A tyrosine on a helix near the end of the target's chain marks this binding site, which it shares with several acidic side chains, some arginines and a few hydrophobic residues. The target is the B5 domain of the phenylalanine--tRNA ligase beta subunit from Thermosynechococcus vestitus, and the binder is a 113-residue nanobody.

Target sequence: PLERTLTLRLEQVHRLLGAVVSEAEDSDEPAYLDPETVEELLSRLGFHLSRQETLEDELVVWSVTVPPYRFRDIEREVDLIEEIARLYGYDRFEE

Starting binder: DVQLQASGGGSVQAGGSLRLSCVASQNVDSFMIVGWYRQVPGSQRERVALIIKDFKDYAGSVEGRFTISRDNAKNSIYLQMNNLKPEDSAVYYCRALLGQYYWGQGTQVTVSS

Predicted starting complex, target first:
């Protein structure tokens, strides 16, 4: 069976999807999806995520194994980001 | 029930331009994810252009020649196709995430050499 590994960067998830709706009253900073949420969402869809070692502690990058039944429709990082938005709920992101 | 109405296809000679339009049947103030896909008979649909919020992404084969855009006030998605090549000939489909994914009916683009 065909297997594909893609790189997923949390920075790109944040860049493309932007901030999430937050109830934090005293925060001036936008809230973004945390790494645990990304891992939970994608694992529910059958992806296996493995964090890569990075030179900077704040950088989160995964190697994502795409299951064979998704080989034909999950080809690039942006496809994974689309799935994150879909499963999380597109109306839960700020404008 | 949401419907997407695609139009703007046609026949043009190589080097020409076409603009595809896709209108949603309901007023949706914000399309978070919209895209254009194309399909040649016997092949799977391939994504040519995508918008996620404000980010635009293009297939390498069309980058620099195609531009995706949207007008949320008109519930419309556009694909401007410039410098068309015979390999761009396909049925083009729009797709949008509006609670679930919806597909437009296809519009044929034929580029002659």
């Amino acid at each position: 069976p065909l297997e594909r590994t893609l790189t997923l960067r949390l920075e790109q998830v944040h860049r493309l999807l932007g901030a999430v709706v937050s109830e934090a009253e005293d925060s001036d900073e936008p809230a973004y999806l945390d790494p645990e949420t990304v891992e939970e969402l994608l694992s529910r869809l059958g992806f296996h995520l493995s964090r890569q070692e990075t030179l900077e502690d704040e950088l989160v990058v995964w190697s994502v194994t795409v299951p064979p039944y998704r080989f034909r429709d999950i080809e690039r990082e942006v496809d994974l980001i689309e799935e994150i938005a879909r499963l999380y709920g597109y109306d839960r992101f700020e404008e | 029930d949401v419907q997407l109405q695609a139009s703007g296809g046609g026949s043009v000679q190589a080097g020409g331009s076409l603009r595809l339009s896709c209108v949603a049947s309901q007023n949706v103030d914000s399309f978070m994810i919209v895209g254009w896909y194309r399909q040649v008979p016997g092949s799977q649909r391939e994504r040519v252009a995508l918008i996620i919020k404000d980010f635009k992404d293009y297939a390498g084969s069309v980058e620099g020649r195609f531009t995706i855009s949207r007008d949320n006030a008109k519930n419309s998605i556009y694909l401007q196709m410039n410098n068309l090549k015979p390999e761009d000939s396909a049925v083009y489909y729009c797709r949008a995430l509006l609670g679930q994914y919806y597909w437009g009916q296809g519009t044929q683009v034929t580029v002659s050499s």

All structures and outcomes here are computed rather than measured, so they may be mistaken. Numbering runs sequentially along each chain and follows no antibody scheme.

The tyrosine is the target's Y90, and the binder's CDR1 and CDR3 loops both reach it. CDR2 lies against the target's L16, L17, R76 and V78, while the binder's R47 and R95 pair with the target's E82.

Q: The binder's M32, in CDR1, touches the target's L17, Y90 and F93, and F55, in CDR2, touches the target's L16. I'm worried M32V/F55Y might wreck binding. Should I be?

A: No, it is predicted to enhance binding, and this design becomes the running best. V32 keeps only the target's Y90, while Y55 reaches the target's V78 as well as L16. This design alone cannot tell us which change helps.

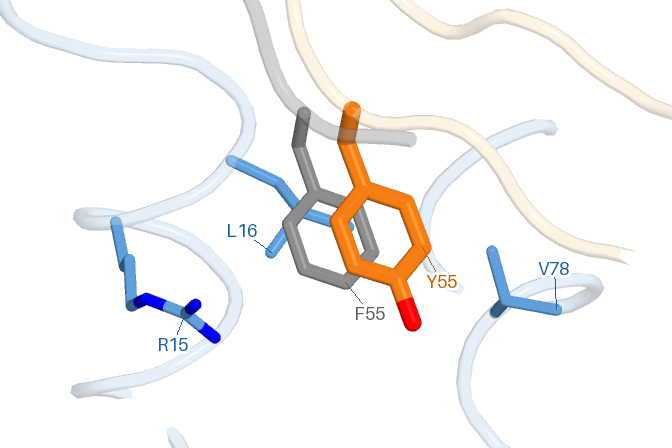
F55Y beside the target's R15, L16 and V78, with the old side chain in gray, the new one in orange and target residues in blue. In every panel, a dashed line is a polar contact in that particular model; only those that persist from model to model count as bonds in the text.

Q: The binder's F31, in CDR1, has no lasting contact with the target. With F31K, would the binder hold on more firmly?

A: Yes, more firmly in the prediction, and the change is kept. K31 lies along the target's D91, F93, E94 and E95, hydrogen bonding to the backbone of D91 and F93. A long, positive side chain probably suits this acidic tail.

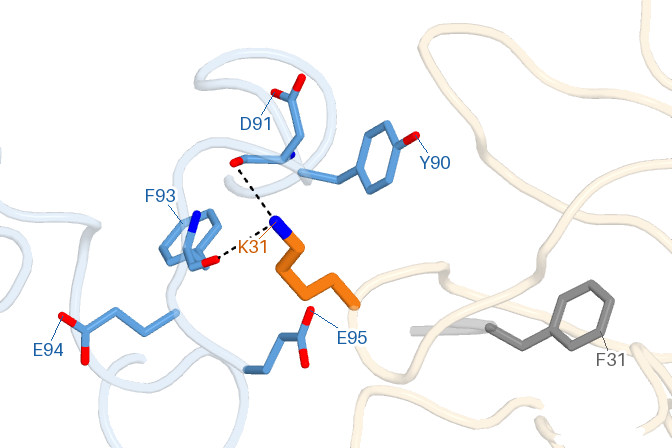
F31K with the target's Y90, D91, F93, E94 and E95, the old binder overlaid on the new pose.

Q: The binder's G99, in CDR3, only grazes the target's Y90. Could you kindly tell me whether G99R improves affinity?

A: Yes, predicted affinity improves, giving a new running best. R99 rests against the target's Y90 and forms a salt bridge with its D91. Arginine seems to supply reach and charge that glycine cannot.

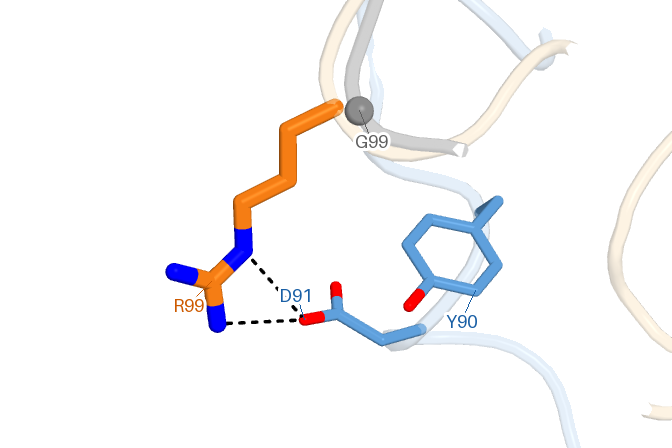
G99R with the target's Y90 and D91.

Q: The binder's L50, in CDR2, sits against the target's E82. Should I worry that L50N might spoil binding?

A: Yes, binding is predicted to worsen sharply, so leucine stays. The binder cannot be placed reliably, which leaves no new contacts to read. Asparagine may give up leucine's packing without offering the nearby acids a complementary charge.

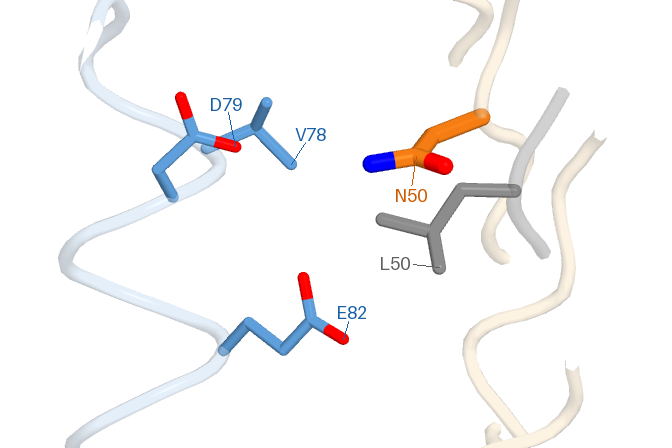
L50N with the target's V78, D79 and E82.

Q: In the running best, the binder's K31 lies against the target's F93, E94 and E95. Would K31H give a firmer hold?

A: No, the modelled hold is less firm, and lysine stays. H31 touches the target's Y90 and E95 and hydrogen bonds to E95 and the F93 backbone, while the binder's R99 loses its contact with Y90. Those bonds apparently do not make up for a shorter, mostly neutral side chain.

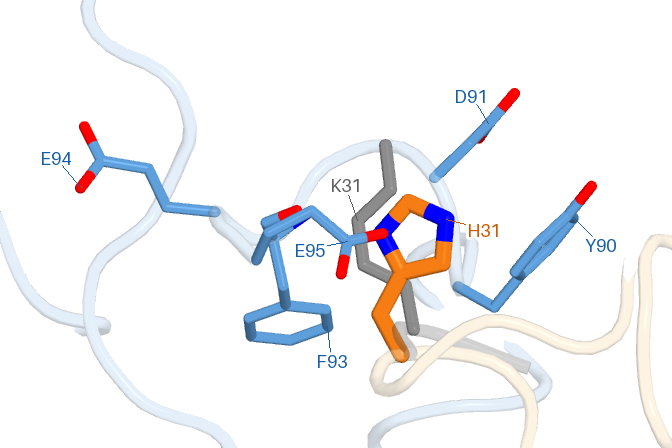
K31H with the target's Y90, D91, F93, E94 and E95.

Q: The binder's L98, in CDR3, leans on the target's Y90. I'd be obliged to know whether L98D improves affinity.

A: No, predicted affinity drops steeply, and the change is discarded. No dependable bound arrangement emerges. A short, charged side chain is probably a poor partner for an aromatic ring, especially with the target's acidic D91 next in the chain.

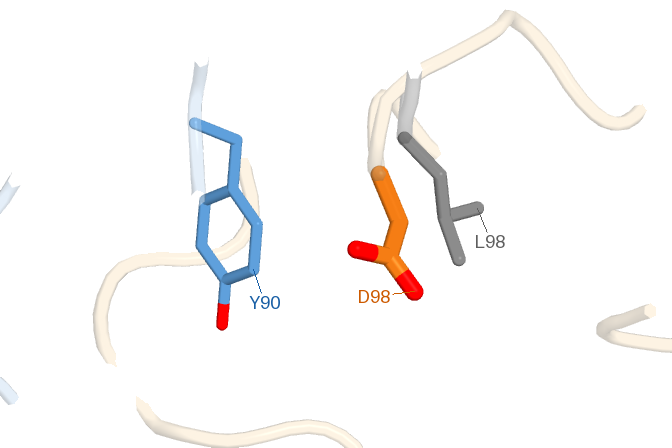
L98D with the target's Y90.

Q: The binder's D57, in CDR2, forms a salt bridge with the target's R76 and touches its V78, while the binder's L98 meets the target's Y90. I'm worried D57V/L98V might wreck binding. Should I be?

A: Yes, binding is predicted to be far worse, and neither change is kept. The binder's position becomes uncertain. Valine cannot form the salt bridge and offers less surface than leucine, but this design cannot divide the blame.

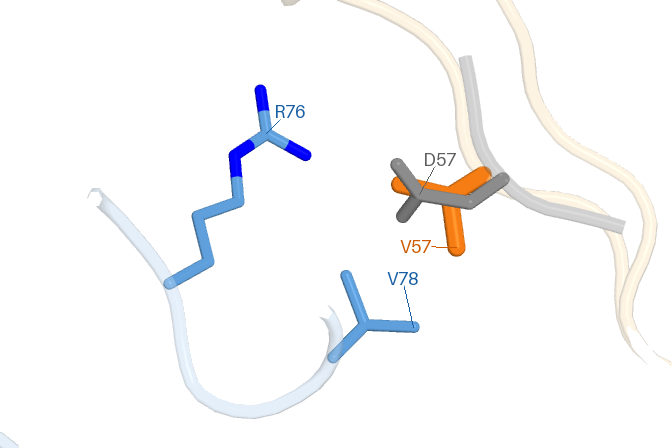
D57V with the target's R76 and V78.

Q: Take the binder's D57 by itself, still paired with the target's R76 and touching its V78. Would D57N make the binder grip more firmly?

A: No, much less firmly by prediction, so aspartate stays. N57 hydrogen bonds to the target's R76, but the salt bridge and the V78 contact are gone. Since the two side chains are nearly the same size, the negative charge is probably what matters.

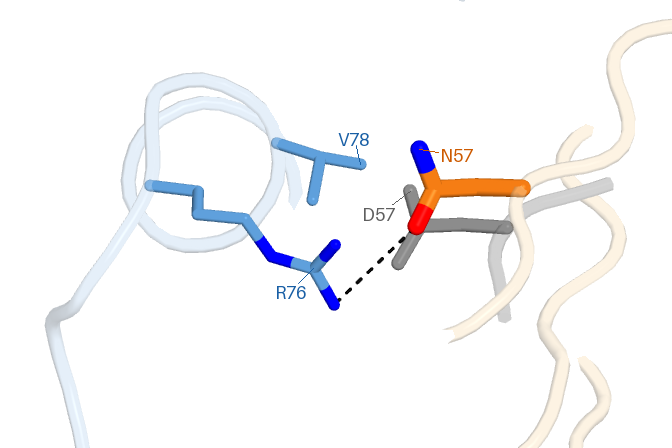
D57N with the target's R76 and V78.

Q: The binder's L98 still rests on the target's Y90. Would you be so kind as to say whether L98Y improves affinity?

A: Yes, computed affinity improves, and this is the new running best. Y98 keeps that contact, and the binder's K31 gains contacts with the target's Y90 and D91 and a salt bridge with its E95. A broad ring may fit Y90 better and help settle CDR1 against the tail.

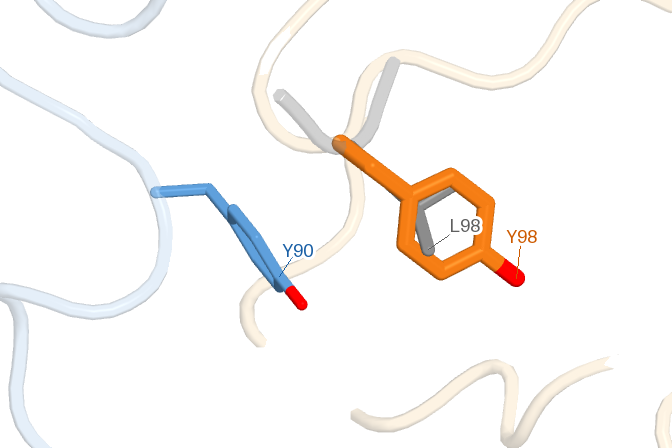
L98Y with the target's Y90.

Q: The binder's L50 now only brushes the target's V78 and E82. Is there reason to fear that L50R ruins binding?

A: No, it is expected to enhance binding, and it is carried forward. R50 lies against the target's V78 and forms salt bridges with its D79 and E82. These gains seem to outweigh both the like charge of the target's nearby R76 and the loss of the bridge from the binder's R47 to E82.

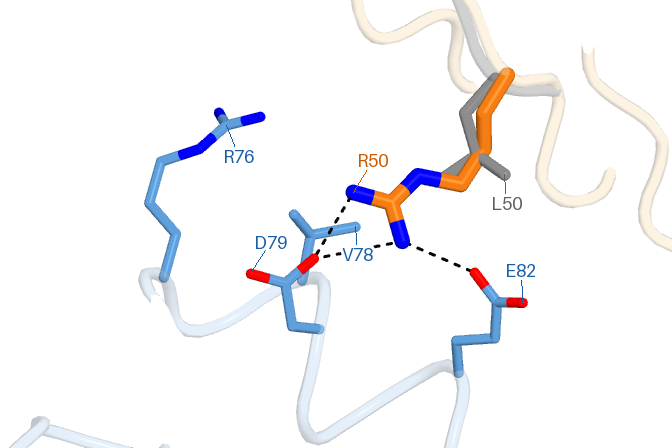
L50R with the target's R76, V78, D79 and E82.

Q: The binder's R95, at the base of CDR3, forms a salt bridge with the target's E82. If the design carried R95F, would it hold on more firmly?

A: No, the predicted hold is far weaker, and arginine stays. F95 finds no stable partner on the target. The binder's L97 picks up the target's E82, while the binder's K31 loses the target's Y90. Losing the charge pair is the likeliest cause.

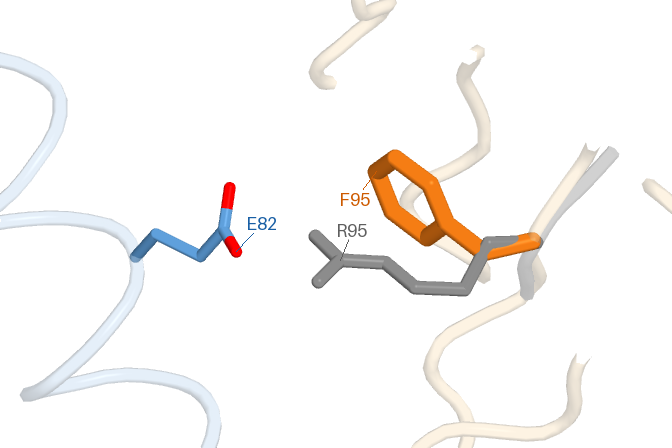
R95F with the target's E82.

Q: The binder's Y55 touches the target's L16 and V78. I'd be grateful to learn whether the reversal Y55F improves affinity.

A: No, predicted affinity is about steady, and the running best keeps tyrosine. F55 touches the same residues, so the hydroxyl seems dispensable. This suggests that M32V drove the earlier joint gain, although the binder has changed elsewhere since.

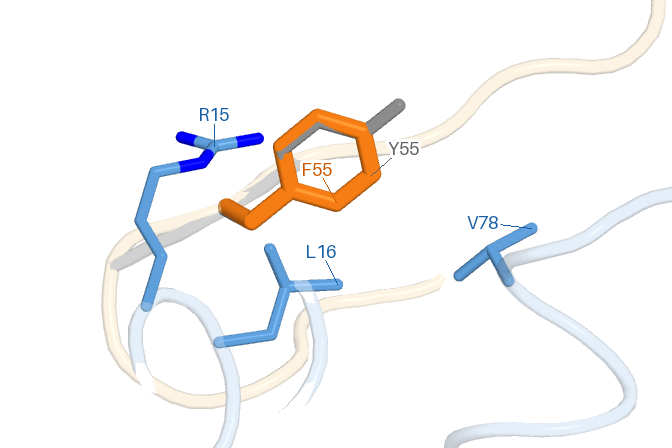
Y55F with the target's R15, L16 and V78.

Q: The binder's Y98 sits against the target's Y90. I'm worried Y98F might hurt binding. Should I be?

A: No, it seems to leave predicted binding alone, and tyrosine stays. F98 meets the target's Y90 too, which points to the ring as the useful part.

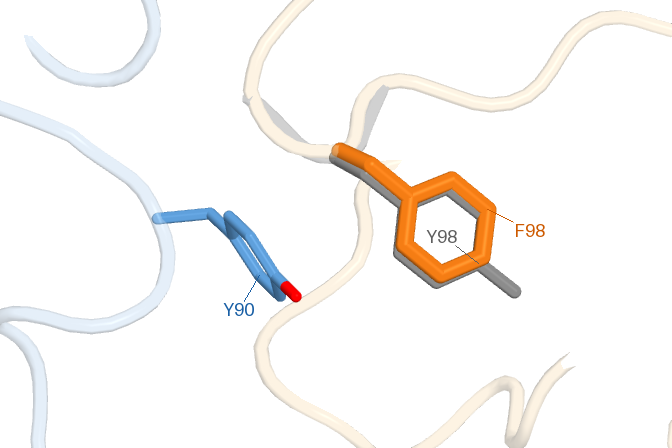
Y98F with the target's Y90.

Q: The binder's L97, in CDR3, presses against the target's R86. Would L97Y tighten the hold?

A: No, the modelled hold is far looser, and the change is dropped. Without a trustworthy pose, contacts cannot explain the loss. Tyrosine may simply be too bulky for the space beside this helix.

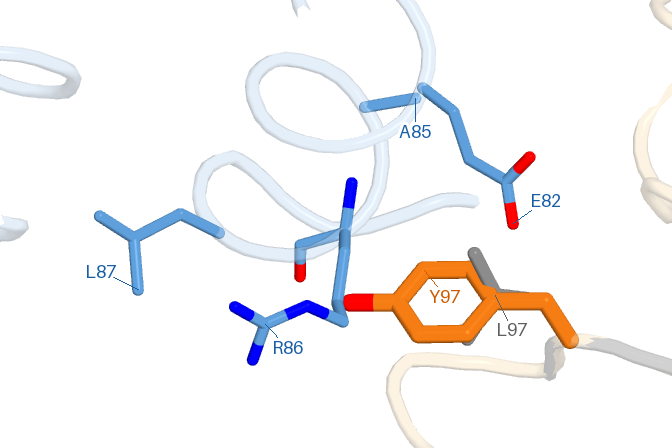
L97Y with the target's E82, A85, R86 and L87, the variant overlaid on the earlier design's pose.

Q: The binder's K31 touches the target's Y90, D91, F93, E94 and E95, with a salt bridge to E95. Could you please tell me whether K31F improves affinity?

A: No, computed affinity falls greatly, so lysine stays. F31 again makes no lasting contact. The binder's I52 shifts from the target's L16 to its E82, and the binder's Y98 gains a hydrogen bond to the target's Y90. Neither appears to replace lysine's hold on the acidic tail.

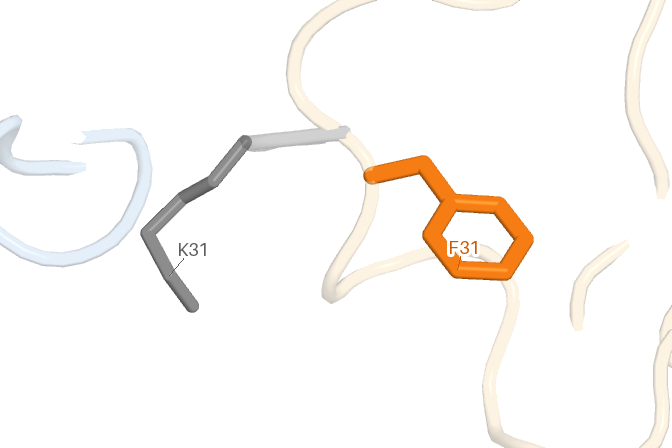
K31F, with the old binder overlaid on the new pose.

Q: The ring of the binder's Y98 still meets the target's Y90. Should I be nervous about Y98E?

A: Yes, binding is predicted to worsen, and the change is not kept. E98 still touches the target's Y90, a contact that the binder's D29 gains and its R99 loses. The binder's K31 adds a hydrogen bond to the target's F93 backbone. Glutamate probably covers Y90 less well than a ring does, and it brings negative charge to an acidic region.

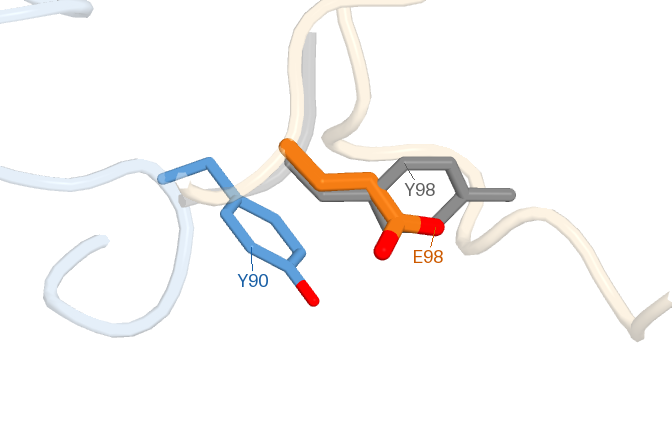
Y98E with the target's Y90.

Q: Start again from the binder's Y98 on the target's Y90. With Y98V, would the binder hold on more firmly?

A: No, less firmly in the prediction, so tyrosine remains. V98 reaches the target's Y90, but the binder's K31 no longer does. Being hydrophobic seems insufficient here without a ring's broad surface.

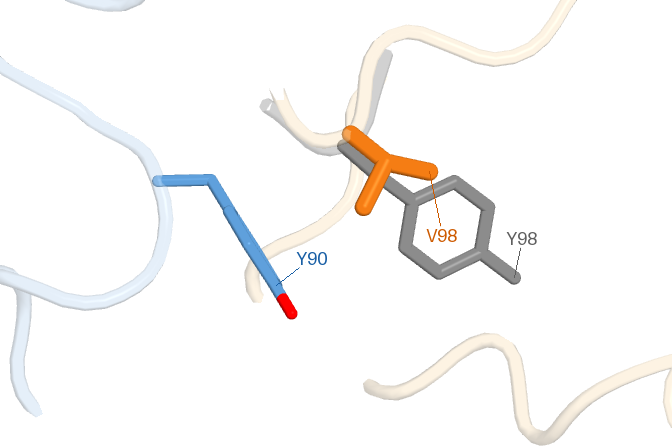
Y98V with the target's Y90.

Q: The binder's S30, in CDR1, makes only glancing contact with the target's E95. I'd be much obliged if you could tell me whether S30N improves affinity.

A: No, predicted affinity is roughly unchanged, and serine stays. N30 rests more fully against the target's E95, but a neutral contact at this edge of the site appears to add little.

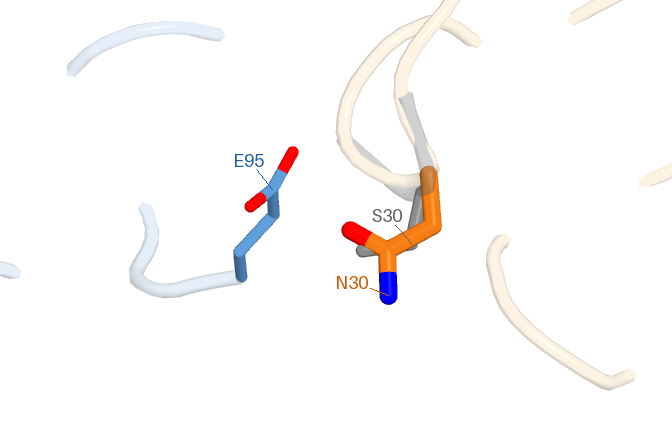
S30N with the target's E95.

The best design overall carries F31K/M32V/L50R/F55Y/L98Y/G99R. It is predicted to bind far better than the starting binder, and its interface is modelled with confidence.

Final binder: DVQLQASGGGSVQAGGSLRLSCVASQNVDSKVIVGWYRQVPGSQRERVARIIKDYKDYAGSVEGRFTISRDNAKNSIYLQMNNLKPEDSAVYYCRALYRQYYWGQGTQVTVSS

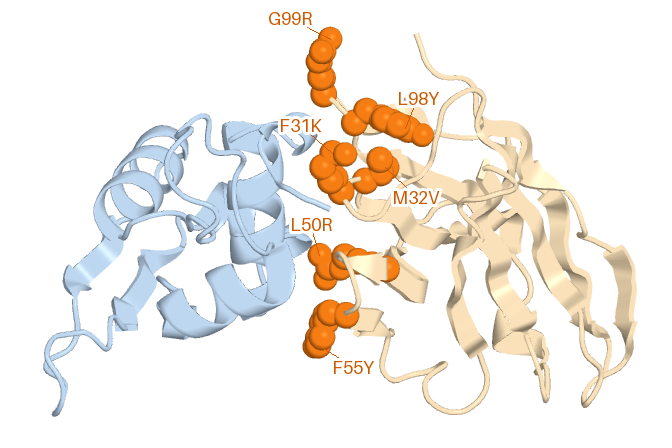
The whole final complex, with the target in pale blue, the binder in pale orange and the side chains that differ from the start as orange spheres.

The predictions favor a binder that matches this target's charges place by place. They call for lysine at binder position 31, along the target's acidic tail, and for arginine at binder positions 50, 95 and 99. R50 pairs with the target's D79 and E82, R95 with its E82, and R99 with its D91. The target's R76 needs the opposite charge, supplied by aspartate at binder position 57.

Among the uncharged contacts, the predictions favor an aromatic ring at binder position 98, against the target's Y90. Tyrosine and phenylalanine serve about equally there, as they do at binder position 55 beside the target's L16 and V78. Leucine suits binder position 97, and valine at 32 looks helpful, though it is never tested alone.

On the binder, the predictions argue against removing the charge at 31, 57 or 95, placing asparagine at 50, putting an acid or a small side chain at 98, and enlarging 97 to tyrosine.